The target is a ketosteroid isomerase homolog from Catalinimonas alkaloidigena.

Target sequence: MMELTKKQVVAAEEALIAAMRRNDAEALDPMLHDALIFHTPDGQRVTKAMDLDAHRSGGMVVHTFEVRERHVEIVGDTAVLSFHLNGSASVFGQPMDGQFRYLRVWKWLDRRLQVIGGSFIRIE

Starting binder: MSLEELIRATEEHIRALERAMEKYARRVRETGSESDRNTLFKLALKYFFARHHLRRLREEAAQ

Predicted complex (target, then binder):
């Protein structure tokens, strides 16, 4: 097994963010594991199907996704990321913005990095 | 609750979320408060996933 590097994980995360900004569900699909579970600040459990459907809806338009304070910890074939995101978007025509602390977990599976879990919380 | 009743209940919930989002969008424009922005964000998340749930219910009903 090839040793997973922080550089590889950062590149995958940047590609994920870029695909999310475009609402590119086709690009996102191979980056997300079928068993993905993600938690939102209001306590919802989001599956891969739910996440892709949200992007396909066209209801969220991202204006800024600014990532900072990104920390990467590699544990074997798994990477745990923590980062701050300052975001601005429109949701079905309503402007919204916020600052969030993300936890995201990537795993090397089937010869690629795939997101297997995560959560984010709103920070003030 | 029948599938049709669940669909109608979910549709009603979505309309309530739309009204609440409109209300809080206006409050954010007028006040700029962090609390109102947080509420609007939570409403938008509920709305996104309620629409997903409704789509799945309608697909089930069409089978």
């Amino acid at each position: 097994m090839m040793e997973l590097t922080k550089k590889q994980v950062v590149a995958a995360e940047e590609a994920l963010i870029a695909a999310m900004r475009r609402n590119d569900a086709e690009a996102l699909d191979p980056m997300l594991h079928d068993a993905l579970i993600f938690h939102t600040p209001d306590g919802q459990r989001v599956t891969k199907a739910m996440d892709l459907d949200a992007h396909r809806s066209g209801g969220m338009v991202v204006h800024t996704f600014e990532v900072r304070e990104r920390h990467v910890e590699i544990v074997g074939d798994t990477a745990v990321l923590s980062f701050h995101l300052n975001g601005s978007a429109s949701v079905f025509g309503q402007p919204m913005d916020g600052q969030f602390r993300y936890l995201r977990v990537w795993k090397w599976l089937d010869r690629r990095l795939q997101v297997i879990g995560g959560s984010f919380i709103r920070i003030e | 609750m029948s599938l049709e009743e669940l669909i109608r209940a979910t549709e009603e919930h979505i309309r309530a979320l739309e009204r609440a989002m409109e209300k809080y969008a206006r409050r954010v424009r007028e006040t700029g408060s962090e609390s109102d922005r947080n509420t609007l964000f939570k409403l938008a998340l509920k709305y996104f996933f309620a629409r997903h749930h409704l789509r799945r219910l309608r697909e089930e009903a069409a089978q």

Nothing here is measured in the lab: every structure and every outcome is a computer prediction.

Carrying E22D/R37Y, the binder is predicted to bind less well than the starting design, our first baseline. R37, in the binder's second helix, forms a salt bridge with target D97, while E22, in the first helix, only grazes target Q94. Tyrosine cannot supply that positive charge, which may matter, but the model cannot place this variant reliably and the two effects cannot be separated.

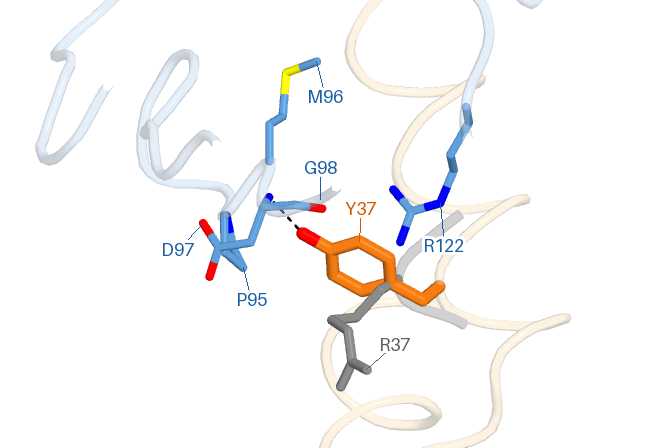
R37Y near target D97 and R122, with the old side chain in gray, the new one in orange and target residues in blue. Only one of the repeated predictions is pictured each time, with dashes for its possible hydrogen bonds; only those that persist from model to model count as bonds in the text.

Here is the prediction for A25H/K46T: binding is about flat against the baseline. H25 reaches from the first helix to target P95, while T46, in the second, gives up lysine's packing and salt bridge with target D42. That bridge may be dispensable, or its loss may be offset elsewhere. Neither substitution is kept.

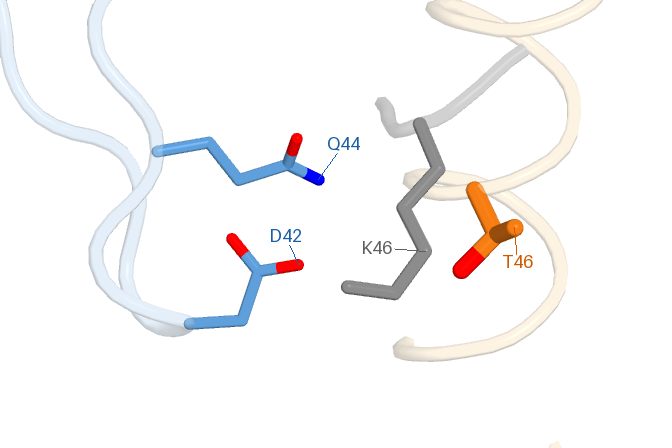
K46T beside target D42 and Q44.

For L45I, the model expects binding to rise. Leucine, midway along the second helix, lies against target P41 and D42 and makes a backbone hydrogen bond to Q44. Isoleucine rests on T40 and D42 instead, and binder K46 loses its salt bridge. Branching closer to the backbone may fit this spot better, although the contacts show no obvious gain. L45I enters the baseline.

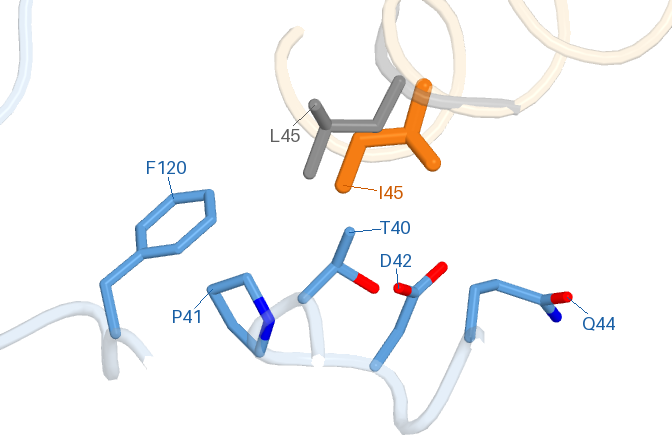
L45I among target T40, P41, D42 and Q44.

It would seem from the model that A44W leaves affinity for the target lower. The binder's small A44 sits against target M96, and with tryptophan there is no dependable bound structure. The likely reason is crowding, since a large ring where the helix approaches this closely could force the surfaces apart. Alanine stays.

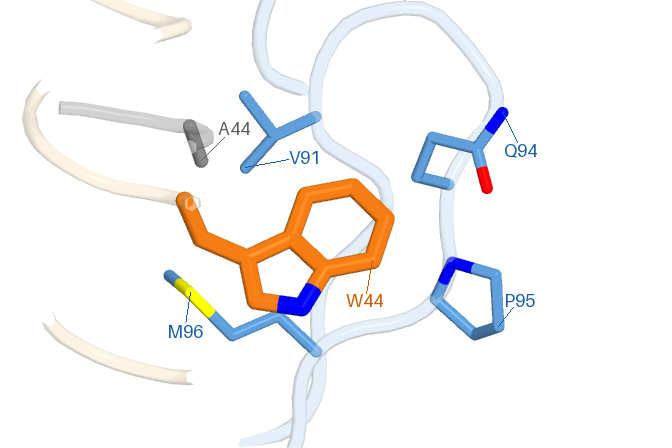
A44W beside target V91, Q94, P95 and M96.

Comparing F49W/H52K with the baseline, the computed outcome is strongly negative for binding. Binder F49 nestles against target Q44, V46 and M50, while binder H52 touches A49 and M50 and hydrogen-bonds to D53. Lysine might seem a natural partner for that aspartate, yet the model finds no convincing placement for the variant. Either the larger ring or the long charged chain could be a poor fit, and both are dropped.

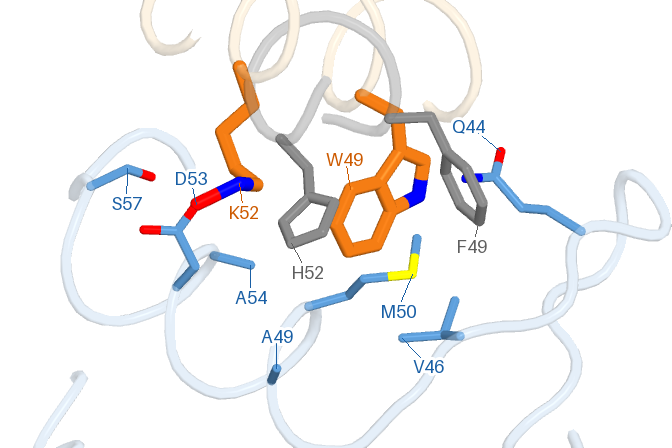
F49W/H52K facing target V46, M50 and D53.

With F48L/R55I, the binder is improved in predicted binding relative to the baseline. At position 48, phenylalanine contacts target A54, G59 and V91; leucine keeps the last two and trades A54 for M60. Near the end of the helix, I55 still leans on target D53, without arginine's salt bridge. Binder M21 and E22 also reach target F92, and R51 hydrogen-bonds to the backbone of target S57. A smaller hydrophobic residue may let the helix settle better, but the credit belongs to the pair, and both are carried forward.

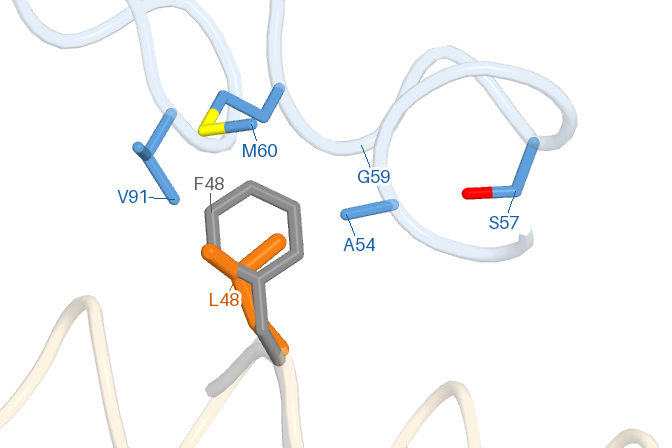
F48L against target G59, M60 and V91.

The call for E18V/R51Q is that predicted binding is down. Position 18, in the first helix, touches target F92 with either side chain. The shorter, neutral Q51 merely brushes target S57, losing arginine's backbone hydrogen bond and its contact with G59. Binder M21 and E22 also leave F92, and I45 leaves T40. Any of these losses could contribute, and the baseline stands.

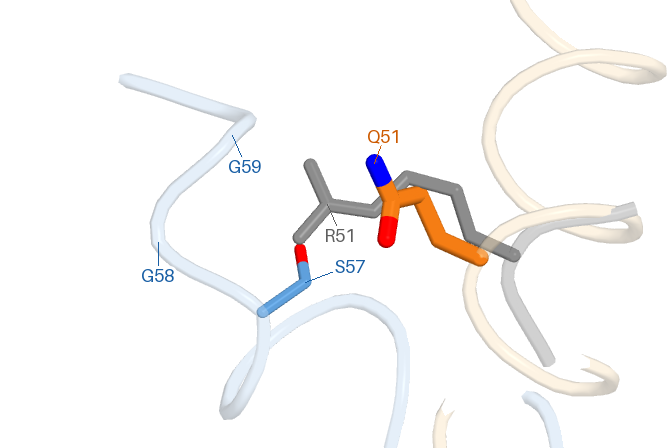
R51Q beside the target stretch from S57 to G59.

For L48E/R51F, the model expects binding to fall sharply, and it gives no trustworthy complex. Binder L48 covers the nonpolar patch of target G59, M60 and V91. A glutamate there would have to shed water with no compensating charge, a plausible cause of the drop. F51 also cannot make arginine's hydrogen bond to target S57, so it may share the blame. Neither is kept.

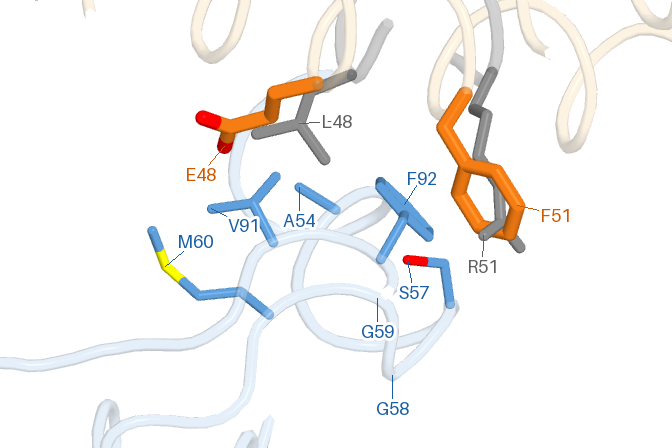
L48E/R51F near target S57, G59, M60, V91 and F92.

It would seem that Y47E/H52A leaves predicted affinity much higher than the baseline's. E47 abandons tyrosine's contacts with target V91 and F92. A52 gives up histidine's hydrogen bond to target D53 and sits directly against D53 and A54. The binder shifts as a whole: E34 gains a salt bridge to target R122, L40 meets Q94 and F41 meets M96, while the first helix lets go of F92. Removing bulk at 52 may allow this new seating, though the substitutions are not tested apart. Both join the baseline.

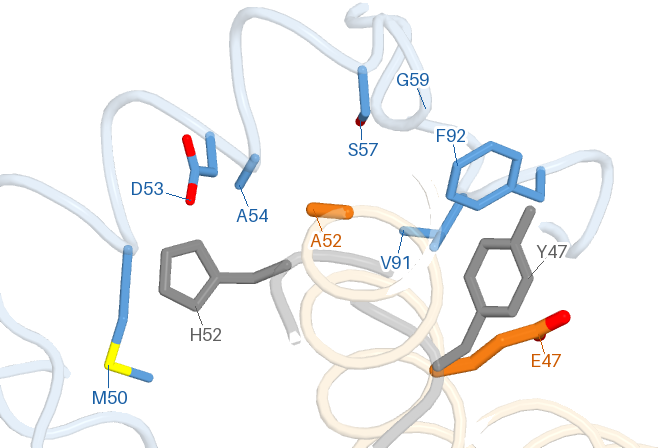
Y47E/H52A with target D53, A54, V91 and F92.

Set against the baseline, S35A/F49Y computes as roughly flat for binding. Binder position 35, early in the second helix, has no lasting target contact either way. Y49 keeps phenylalanine's contacts with target T40, V46, M50 and A54, losing only Q44. The site appears to accept an added hydroxyl when the ring is preserved, but the variant is not adopted.

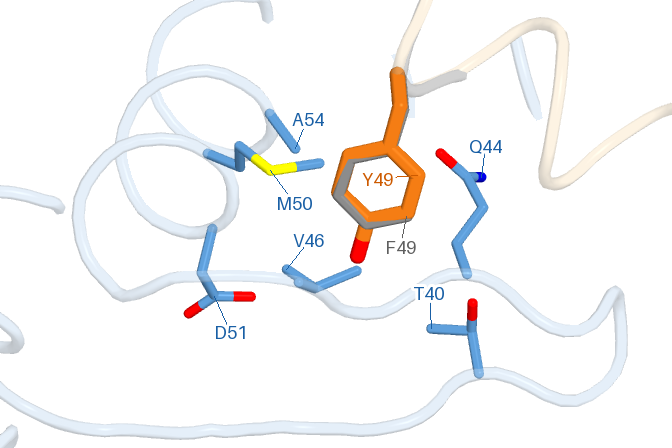
F49Y against target T40, V46, M50 and A54.

Carrying T10L/K46S, the binder is essentially unchanged in modelled binding. Position 10, in the first helix, stays out of the interface. S46 replaces lysine's salt bridge to target D42 with a hydrogen bond. Together with the earlier threonine, this suggests that position 46 does not need a positive charge. The baseline remains as it is.

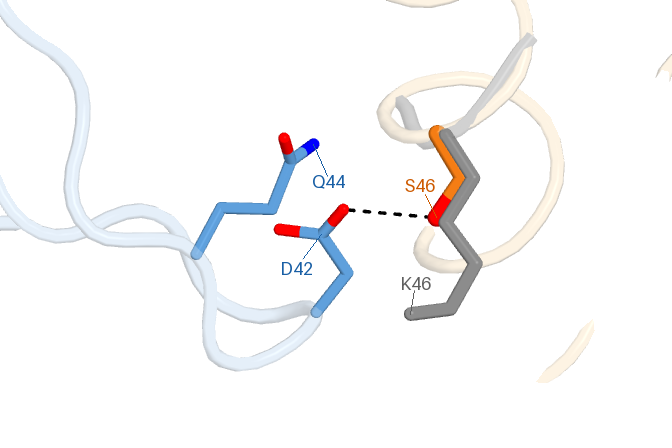
K46S beside target D42 and Q44.

Here is the prediction for N38D/E47Y: binding is up. Binder N38 makes only glancing contact with target R122, whereas the similarly sized but negative D38 forms a salt bridge with it. Restoring Y47 puts a ring back against target F92, and binder F49 loses touch with T40. Both new contacts are chemically favorable, so either could explain the gain, and both are kept. The result also hints that the earlier jump owed more to A52 than to E47.

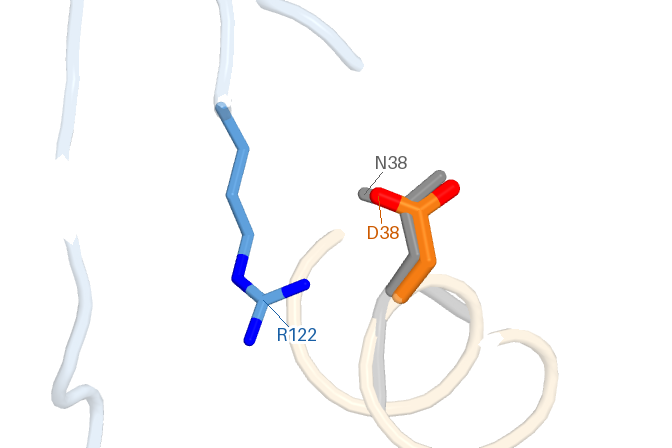
N38D facing target R122.

For F41K/I45Q, the model expects binding to fall steeply from the baseline, with no reliable docked arrangement. Binder F41 fills a largely hydrophobic site made of target P41, M96, F100, F120 and R122, and I45 covers T40, P41 and D42 one turn along. Making both polar probably strips the interface of much of its nonpolar core, and it brings a positive charge near target R122. The pair is discarded.

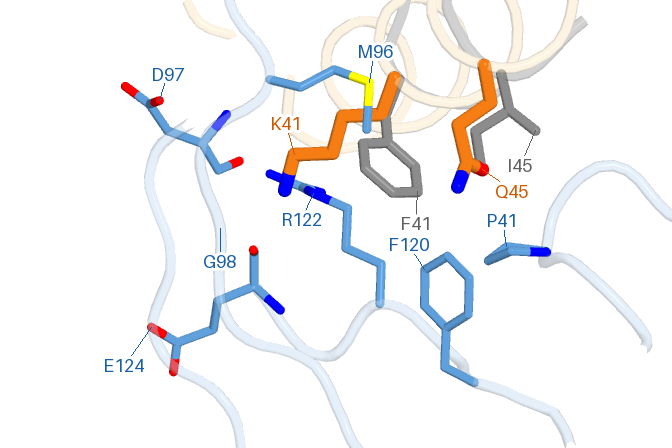
F41K/I45Q laid onto the earlier design's pose, near target P41, M96, F120 and R122.

By the model's estimate, F41V/A52S leaves affinity about where it was. V41 retains target M96, F100 and R122 but loses P41 and F120, and binder I45 now reaches F120. S52 stays against target A54 and adds a hydrogen bond to S57. Unless one substitution masks the other, position 41 seems to need hydrophobic character more than a ring, and 52 accepts another small residue. Neither is carried forward.

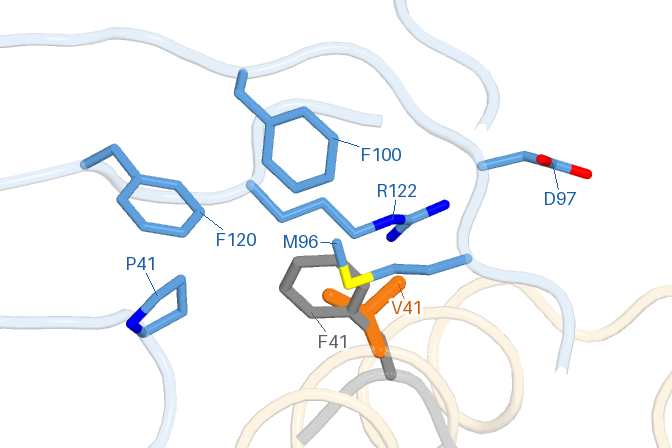
F41V among target P41, M96, F100, F120 and R122.

Computed against the baseline, F49N/R56N is strongly negative for binding. Binder F49 covers target V46, M50 and A54, and binder R56, late in the helix, lies against D53. The variant's position on the target is uncertain. A small polar asparagine would cover the nonpolar patch poorly, which fits the tolerance for tyrosine, though shortening R56 may also cost something. Both original residues stay.

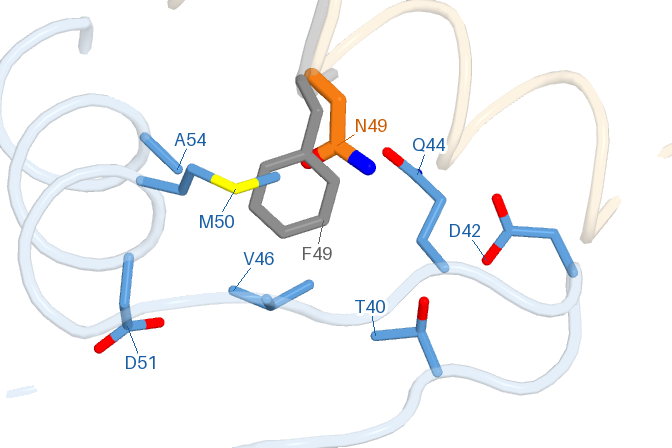
F49N laid onto the earlier design's pose, near target V46, M50 and A54.

With E34Q/R51Y, the binder is impaired in predicted binding relative to the baseline. Q34, near the start of the second helix, loses glutamate's salt bridge to target R122 and only skims R122 and E124. Position 51 touches target F92 as either arginine or tyrosine. The lost charge pair is the more visible explanation, but every variant replacing R51 has scored lower, so tyrosine may contribute. Neither is retained.

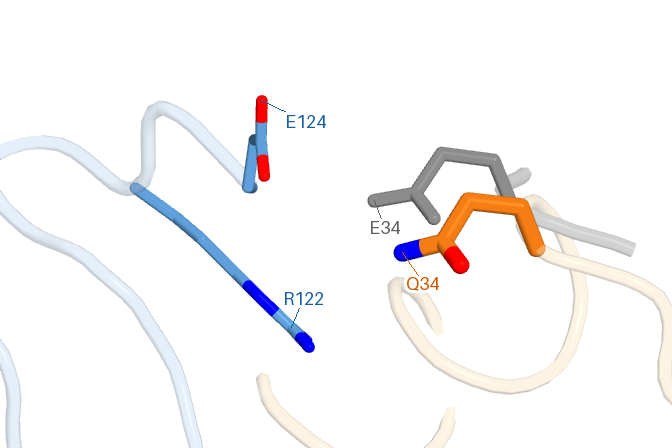
E34Q near target R122 and E124.

The call for A44M/A52H is that predicted binding is far down. M44 extends beyond target M96 to touch V91, Q94 and P95. H52, in contrast, hardly meets target M50, D53, A54 and S57, while binder F49 leaves A54 and I55 leaves S57. Binder R37 also ends up near the like-charged target R122. Larger side chains at these two close approaches may prop the helix away from the surface, so extra contacts at one position need not improve the whole. Both alanines stay.

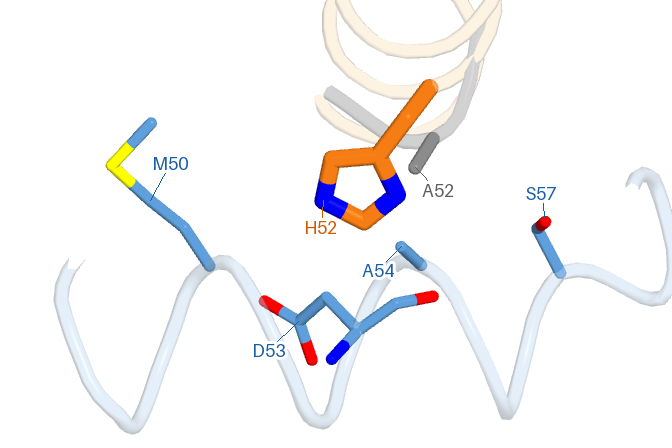
A52H facing target M50, D53, A54 and S57.

The best design is therefore the baseline reached with N38D/E47Y. It differs from the start by N38D/L45I/F48L/H52A/R55I, has a confidently modelled interface and is predicted to bind far better.

Final binder: MSLEELIRATEEHIRALERAMEKYARRVRETGSESDRDTLFKLAIKYLFARAHLIRLREEAAQ

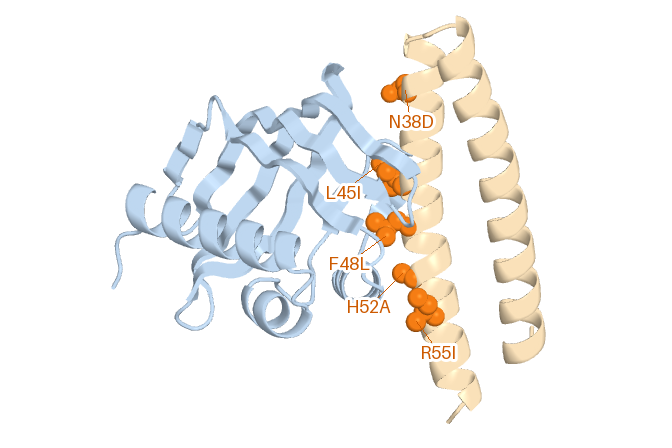
The whole final complex, with the target in pale blue, the binder in pale orange and side chains that differ from the start as orange spheres.

The predictions favor a binder whose second helix presents a hydrophobic face at positions 41, 45, 48 and 49. Position 41 suits phenylalanine, or perhaps valine, against target M96 and F100. Isoleucine is preferred to leucine at 45, beside target T40 and D42, the only gain traced to a single substitution. Leucine suits 48, over target G59, M60 and V91, and phenylalanine or tyrosine suits 49, over V46, M50 and A54.

Around that core, the model favors small residues where the helix runs close: alanine at 44, and alanine or serine at 52. The best design also sets acidic residues at 34 and 38 against target R122, Y47 and R51 against F92, and I55 against S57, while position 46 appears flexible in its demands. The predictions argue against charged or small polar residues in the core, bulk at 44 or 52, and removing the negative charge at 34, with the caution that most of this evidence comes from paired substitutions.